The target was the flagellar FliJ protein from Burkholderiales.

Target sequence: MSELRSLHTLLELEERRRDQALAHLRQVQSRLQQAQAQAEQLDQYRGDYQQRWSAQFSTAGTDMATLQCYQSFGDRLEQAVTQQEHIRNLAQTQFDRARQALLAQETRVAAVSKLIARRQAQARLAEDRREQKRNDEAAGRTAGLGSWNHPSGALA

Starting minibinder sequence: SLSEEERFDEATKAIFAFAQRLNSGEASEIVIEKLDEEFAEIGFDEEERKKWIMIFKLIMGPKQ

In silico complex, binder last:
């Protein structure tokens, strides 16, 4: 009784920790999704920029100052793509860590739940043994009385 | 009335011009506000403008 109450208190604590880990995982998942979307859109813009700029200016003839401005901005764009990839990679690492923390906490909840189930099964088994013993004793008394002393008693 | 390709070209030209304003020392909040107005004149809706502004900030913003 006291042990089972203590185990239920532990289960509630581990469940709160699991819920906190889940909330944290959802937070870092949102950050990862944002970082992924930003990386994808920036990378797509970089590709479109390179395609449009190369086709439009290399065939049309353009002065050197304009070409240098285009190339300088393209270099900055490449740097931004690389930086956004690093941000995405960091967010991925944080997500992976949060996922592993949740899995560890779920394992702890399951372990405490199984221990509670074992203690409850042991208590039920002990109760079944007491009921069987009481029934066996009652049947022995009824059989002894009904077979020797009183026919209606044997029937009741 | 601009095609999607024409709007891309106009957006890129706007980004070039407003990047120069940032490089010359104009306040980033003012540059972004004026760039958003320019995207609206090009014909982008609110969601498209948010995307283009995000792209500009990622290109021109401080590195992390």

All structures and changes in binding described here were predicted, and none was measured.

## Trial 1: D9Y

D9Y ranked worse than the starting design and was discarded. Asp9, in the binder's first helix, had formed a salt bridge with target Arg52. Tyrosine still lay against that arginine but offered no opposite charge, which probably explained the result.

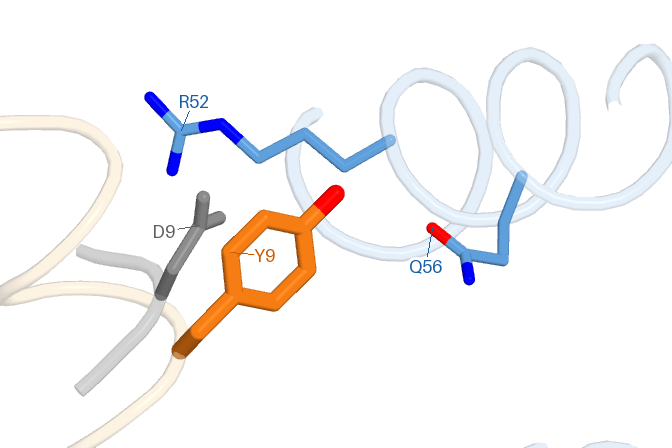
D9Y near target Arg52 and Gln56, with the old side chain in gray, the new one in orange and target residues in blue. In every panel, a dashed line is a polar contact in that particular model; the text counts only contacts that most of the models share.

## Trial 2: L58V

Predicted binding was weaker with L58V, so leucine stayed. From the binder's third helix, Leu58 reached target Gln38 and Leu42, whereas valine met only Leu42. The shorter, β-branched side chain seemed to cover this surface less well.

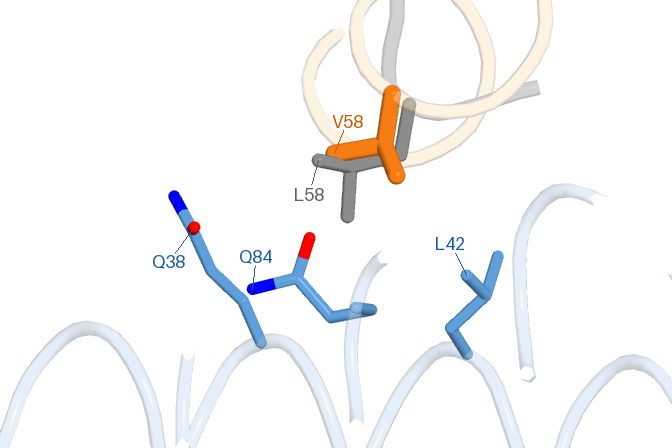
L58V beside target Gln38, Leu42 and Gln84.

## Trial 3: F8H

F8H was predicted to be neutral and was not kept. Phe8, in the binder's first helix, had rested against target Tyr45, Asp48, Tyr49 and Arg52, while histidine made no lasting contact. Binder Thr12 also lost its hydrogen bond to target Tyr45. New packing may have compensated, as binder Thr12 and Ile15 settled against that tyrosine and binder Phe16 reached target Cys69.

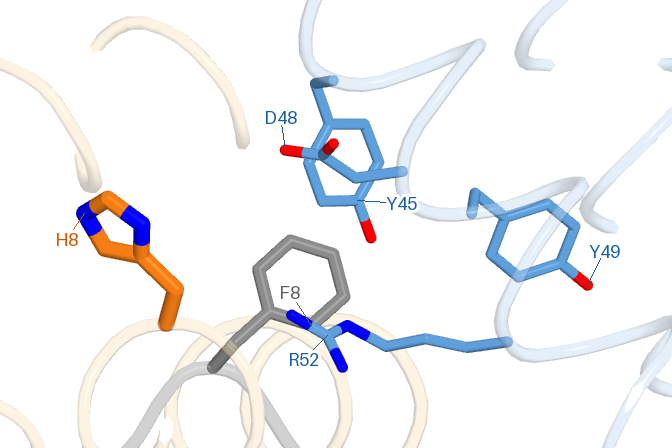
F8H with target Tyr45, Asp48, Tyr49 and Arg52.

## Trial 4: I59L

I59L left predicted binding about the same, and isoleucine was retained. At this third-helix position, leucine preserved the contacts with target Phe73 and Leu77 and the backbone hydrogen bond to Arg76, but lost the packing against Leu42, Tyr45 and Arg76. The contacts did not explain why these losses were tolerated.

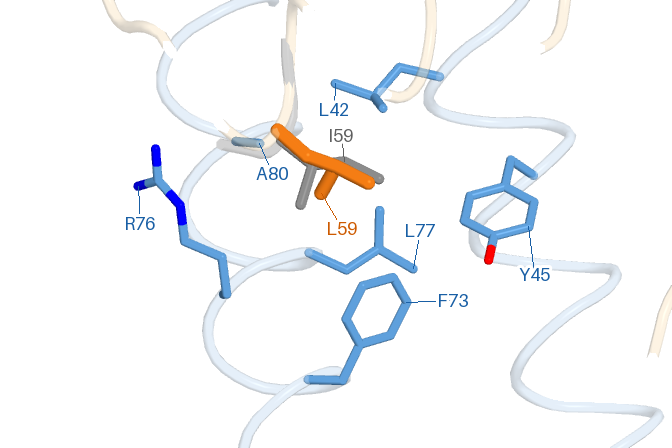
I59L among target Leu42, Tyr45, Phe73, Arg76, Leu77 and Ala80.

## Trial 5: F8P

F8P was predicted to destabilize the complex greatly and was rejected. The binder could no longer be placed reliably on the target. Since histidine had given up the contacts of binder Phe8 without penalty, the likely cause lay in the backbone: proline lacks an amide hydrogen and tends to disrupt helices.

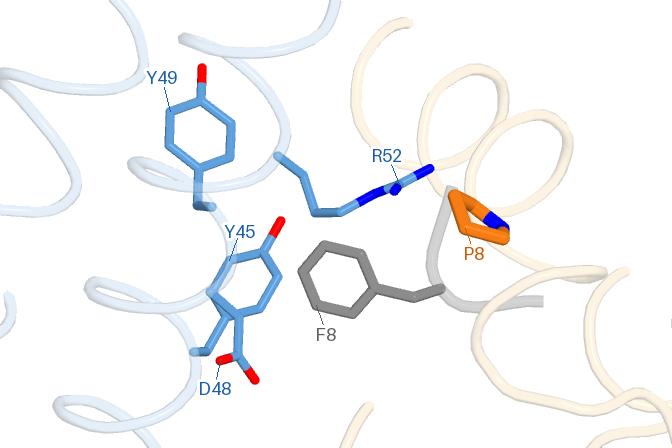
F8P overlaid on the earlier design's pose, with target Tyr45, Asp48, Tyr49 and Arg52.

## Trial 6: I55Y

I55Y ranked about level with the starting design and was not adopted. Ile55, in the binder's third helix, touched target Tyr45. Tyrosine kept that contact, extended to target Gln41 and Leu42, and hydrogen-bonded to the Gln41 backbone. Binder Lys51 meanwhile lost its contact with the same glutamine, perhaps offsetting the gain.

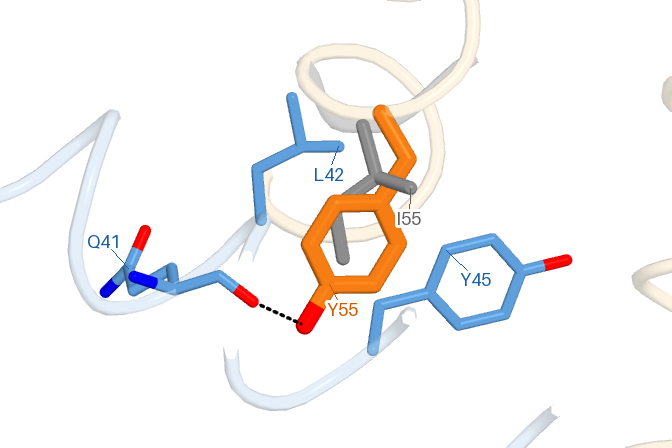
I55Y beside target Gln41, Leu42 and Tyr45.

## Trial 7: Q64H

Q64H made no appreciable difference to predicted binding and was set aside. Gln64, at the end of the binder's terminal loop, had only grazed target Gln83 and Ile87, and histidine found no consistent partner. The position appeared to contribute little.

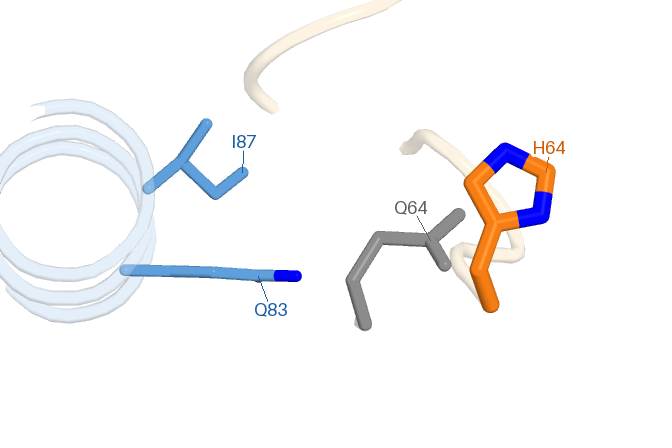
Q64H near target Gln83 and Ile87.

## Trial 8: M60D

The predicted effect of M60D was neutral, so methionine remained. Met60, in the binder's third helix, had leaned on target Arg76 and formed a backbone hydrogen bond with it. Aspartate replaced these interactions with a salt bridge, while binder Ile59 lost its own hydrogen bond to the arginine. The exchange was apparently an even one.

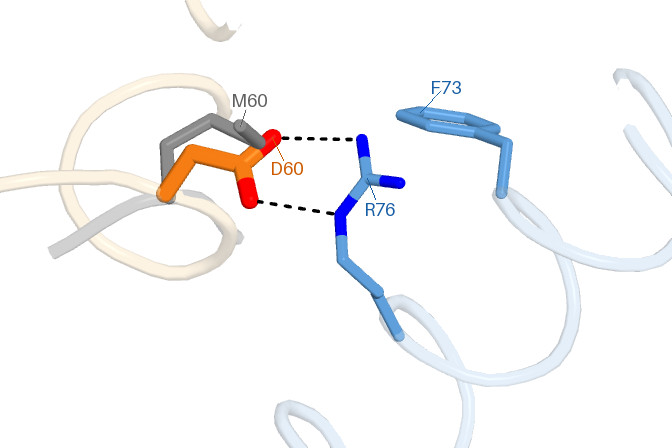
M60D with target Phe73 and Arg76.

## Trial 9: E5R

E5R was predicted to be deleterious and was dropped. At this first-helix position, both glutamate and arginine made only marginal contact with target Arg52. Electrostatic forces act beyond touching distance, however, so the charge reversal may have turned attraction into repulsion.

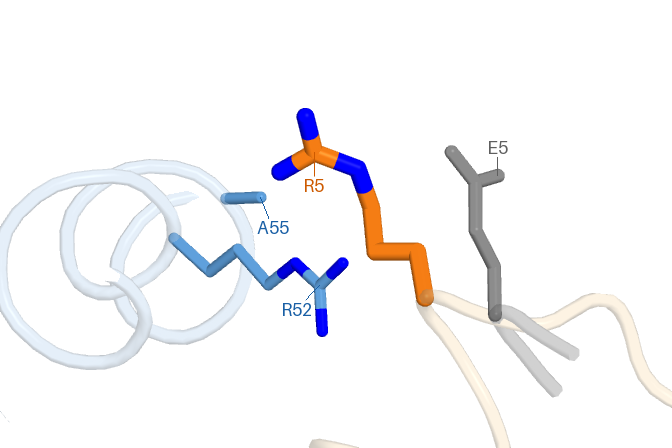
E5R near target Arg52 and Ala55.

## Trial 10: N23D

N23D was predicted to stabilize the complex, and the variant became the best design so far. Asn23, in the binder's first helix, had merely brushed target Arg76, whereas the similarly sized aspartate formed a salt bridge with it. Binder Phe16 shifted from target Tyr49 to Cys69, and binder Ile59 lost its contact with target Leu42 and its backbone hydrogen bond to Arg76. The new charge pair presumably outweighed those losses.

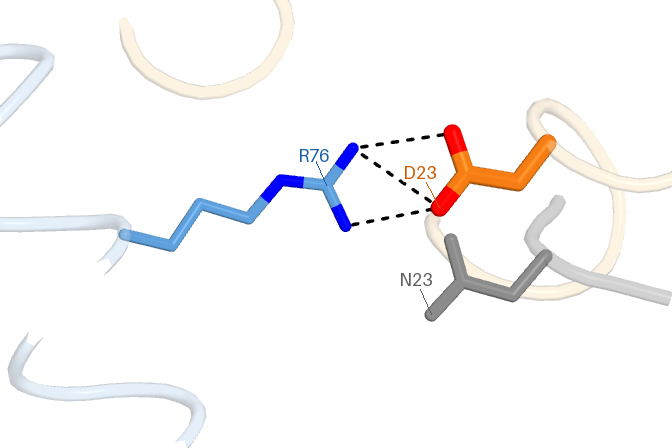
N23D beside target Arg76.

## Trial 11: D23Y

D23Y ranked worse than the N23D design, so aspartate was kept. The salt bridge disappeared, and tyrosine only skimmed target Arg76. This supported the inference that the negative charge was what mattered at binder position 23.

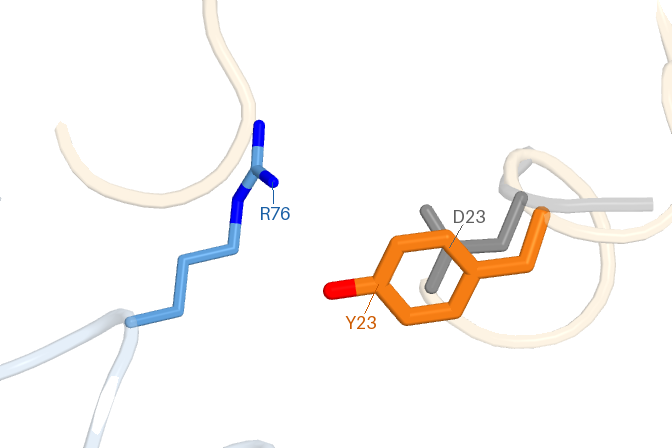
D23Y near target Arg76, with the old binder overlaid on the new pose.

## Trial 12: L58W

With L58W, predicted binding was far weaker, and the mutation was rejected. Binder Leu58 had fitted against target Gln38 and Leu42, but the variant yielded no dependable bound arrangement. The indole ring may have been too bulky, which, together with the valine result, suggested a narrow preference for size and shape.

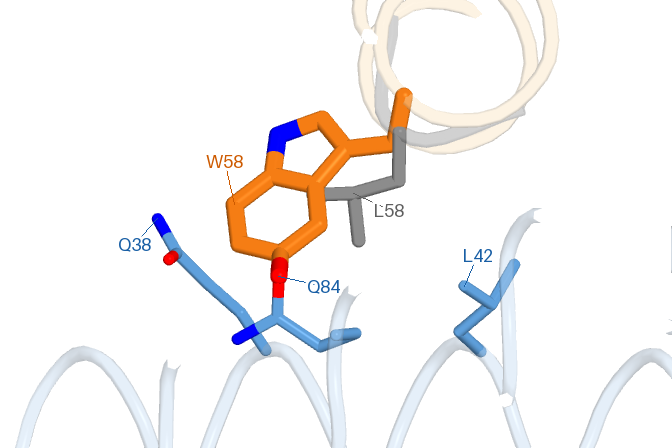
L58W with target Gln38, Leu42 and Gln84.

## Trial 13: K63Q

K63Q ranked about the same as the best design so far and was not carried forward. Neither lysine nor glutamine at this binder loop position engaged the target steadily, so removing the charge probably changed little at the interface.

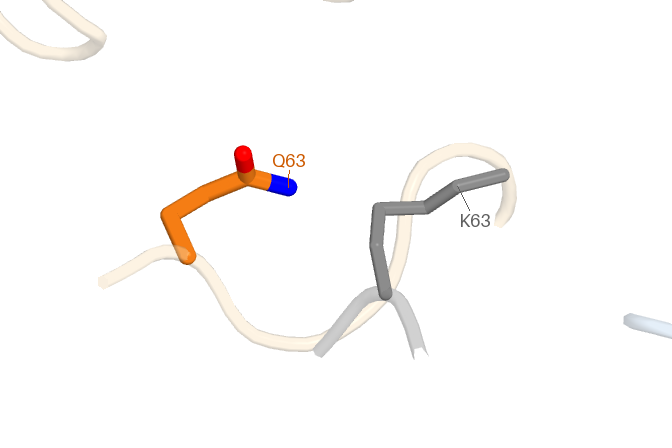
K63Q with the old binder overlaid on the new pose and no target residue near enough to draw.

## Trial 14: F16M

Predicted binding was stronger with F16M, which joined N23D in the best design so far. Phe16, in the binder's first helix, had contacted target Cys69 and Phe73. Methionine kept both and also reached target Tyr70. Its flexible, nonpolar side chain may have followed this largely aromatic surface more closely than a rigid ring could.

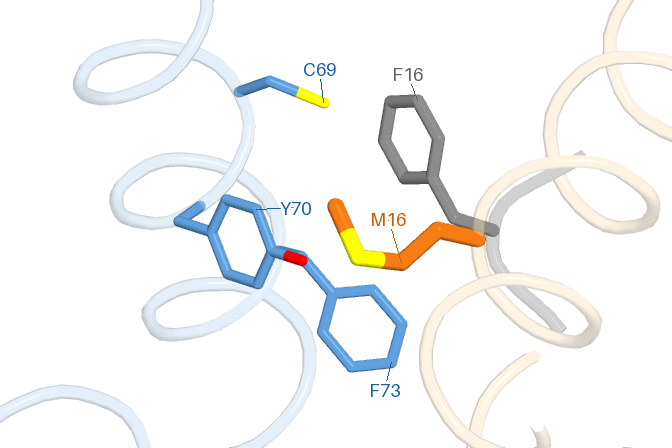
F16M among target Cys69, Tyr70 and Phe73.

## Trial 15: I15W

I15W ranked far worse than the N23D+F16M design and was discarded. Ile15, in the binder's first helix, had sat against target Phe73, and tryptophan touched both Phe73 and Tyr45. The contacts alone did not account for the large penalty, although accommodating so big a ring may have strained the surrounding packing.

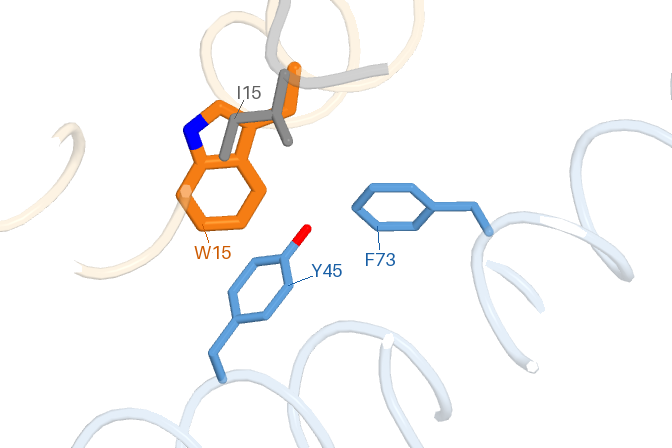
I15W beside target Tyr45 and Phe73.

## Trial 16: I15D

I15D was predicted to be strongly deleterious, and isoleucine again stayed. No trustworthy model of the complex emerged. Aspartate would put a charge where binder Ile15 had met the nonpolar ring of target Phe73, probably at a high desolvation cost. The site thus appeared to require both hydrophobicity and moderate size.

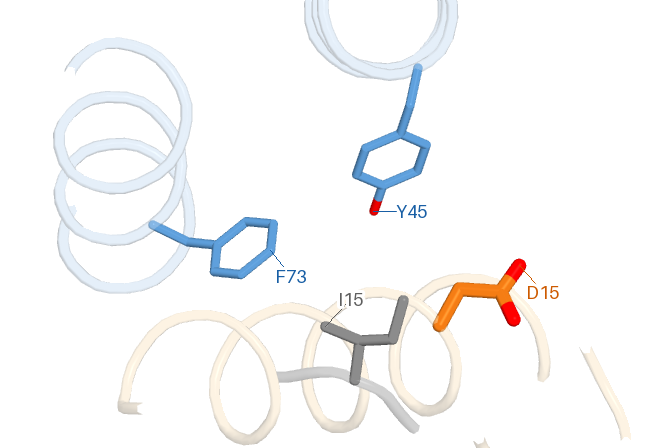
I15D overlaid on the earlier design's pose, with target Tyr45 and Phe73.

## Trial 17: F8L

F8L was predicted neither to stabilize nor to destabilize the complex and was not kept. Leucine maintained the contacts with target Tyr45, Asp48 and Arg52 but lost Tyr49, while binder Asp9 gained packing against target Arg52. An aromatic ring therefore seemed dispensable at binder position 8.

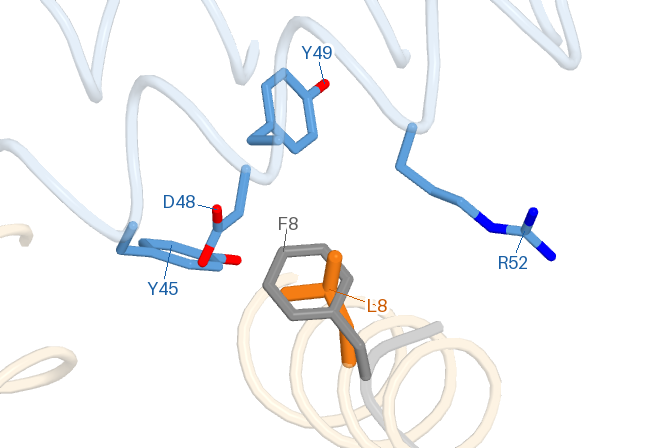
F8L with target Tyr45, Asp48, Tyr49 and Arg52.

## Trial 18: L58T

L58T weakened predicted binding and was not adopted. Threonine still touched target Leu42 but exchanged Gln38 for Gln84, and binder Ile59 traded target Arg76 for Leu42. Like valine, threonine is short, β-branched and less suited to a helix than leucine, which may explain why both ranked worse.

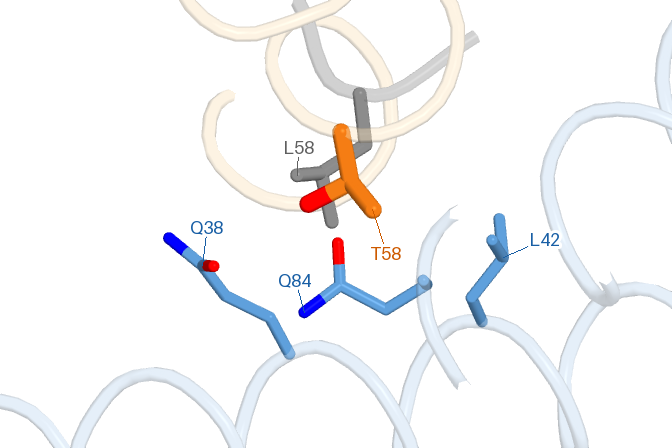
L58T beside target Gln38, Leu42 and Gln84.

## The final design and the target's preferences

The best design overall was N23D+F16M, which ranked far better than the starting design and had a confidently predicted interface.

Final sequence: SLSEEERFDEATKAIMAFAQRLDSGEASEIVIEKLDEEFAEIGFDEEERKKWIMIFKLIMGPKQ

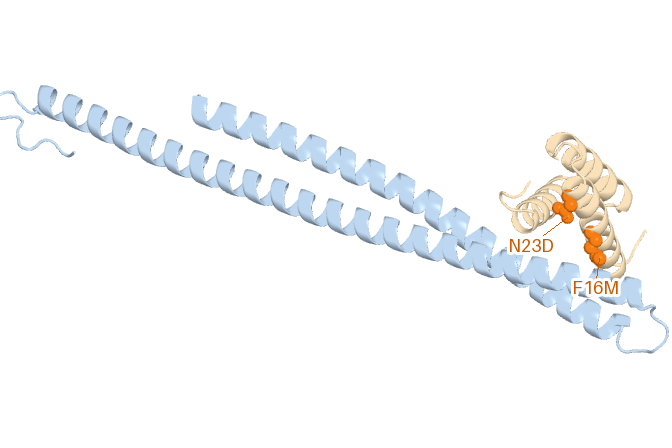
The whole final complex, with the target in pale blue, the binder in pale orange and the side chains changed by N23D+F16M as orange spheres.

The predictions favored a binder whose first and third helices presented a largely nonpolar face flanked by acidic residues. In the final model, binder Glu5 and Asp9 paired with target Arg52, and binder Asp23 with target Arg76. Between them, binder Phe8, Thr12, Trp52, Ile55 and Ile59 gathered around target Tyr45, with the threonine supplying a hydrogen bond. Medium-sized hydrophobic side chains were preferred nearby: binder Ile15 against target Phe73, a flexible binder Met16 across target Cys69, Tyr70 and Phe73, and binder Leu58 against target Gln38 and Leu42.

Binder positions 55, 59, 60, 63 and 64 each tolerated the one substitution tried, and position 8 accepted histidine or leucine, all without predicted gain. The predictions argued against proline at binder position 8, against replacing the acids at 5, 9 and 23, against tryptophan at 15 or 58, against a negative charge at 15, and against short, β-branched side chains at 58.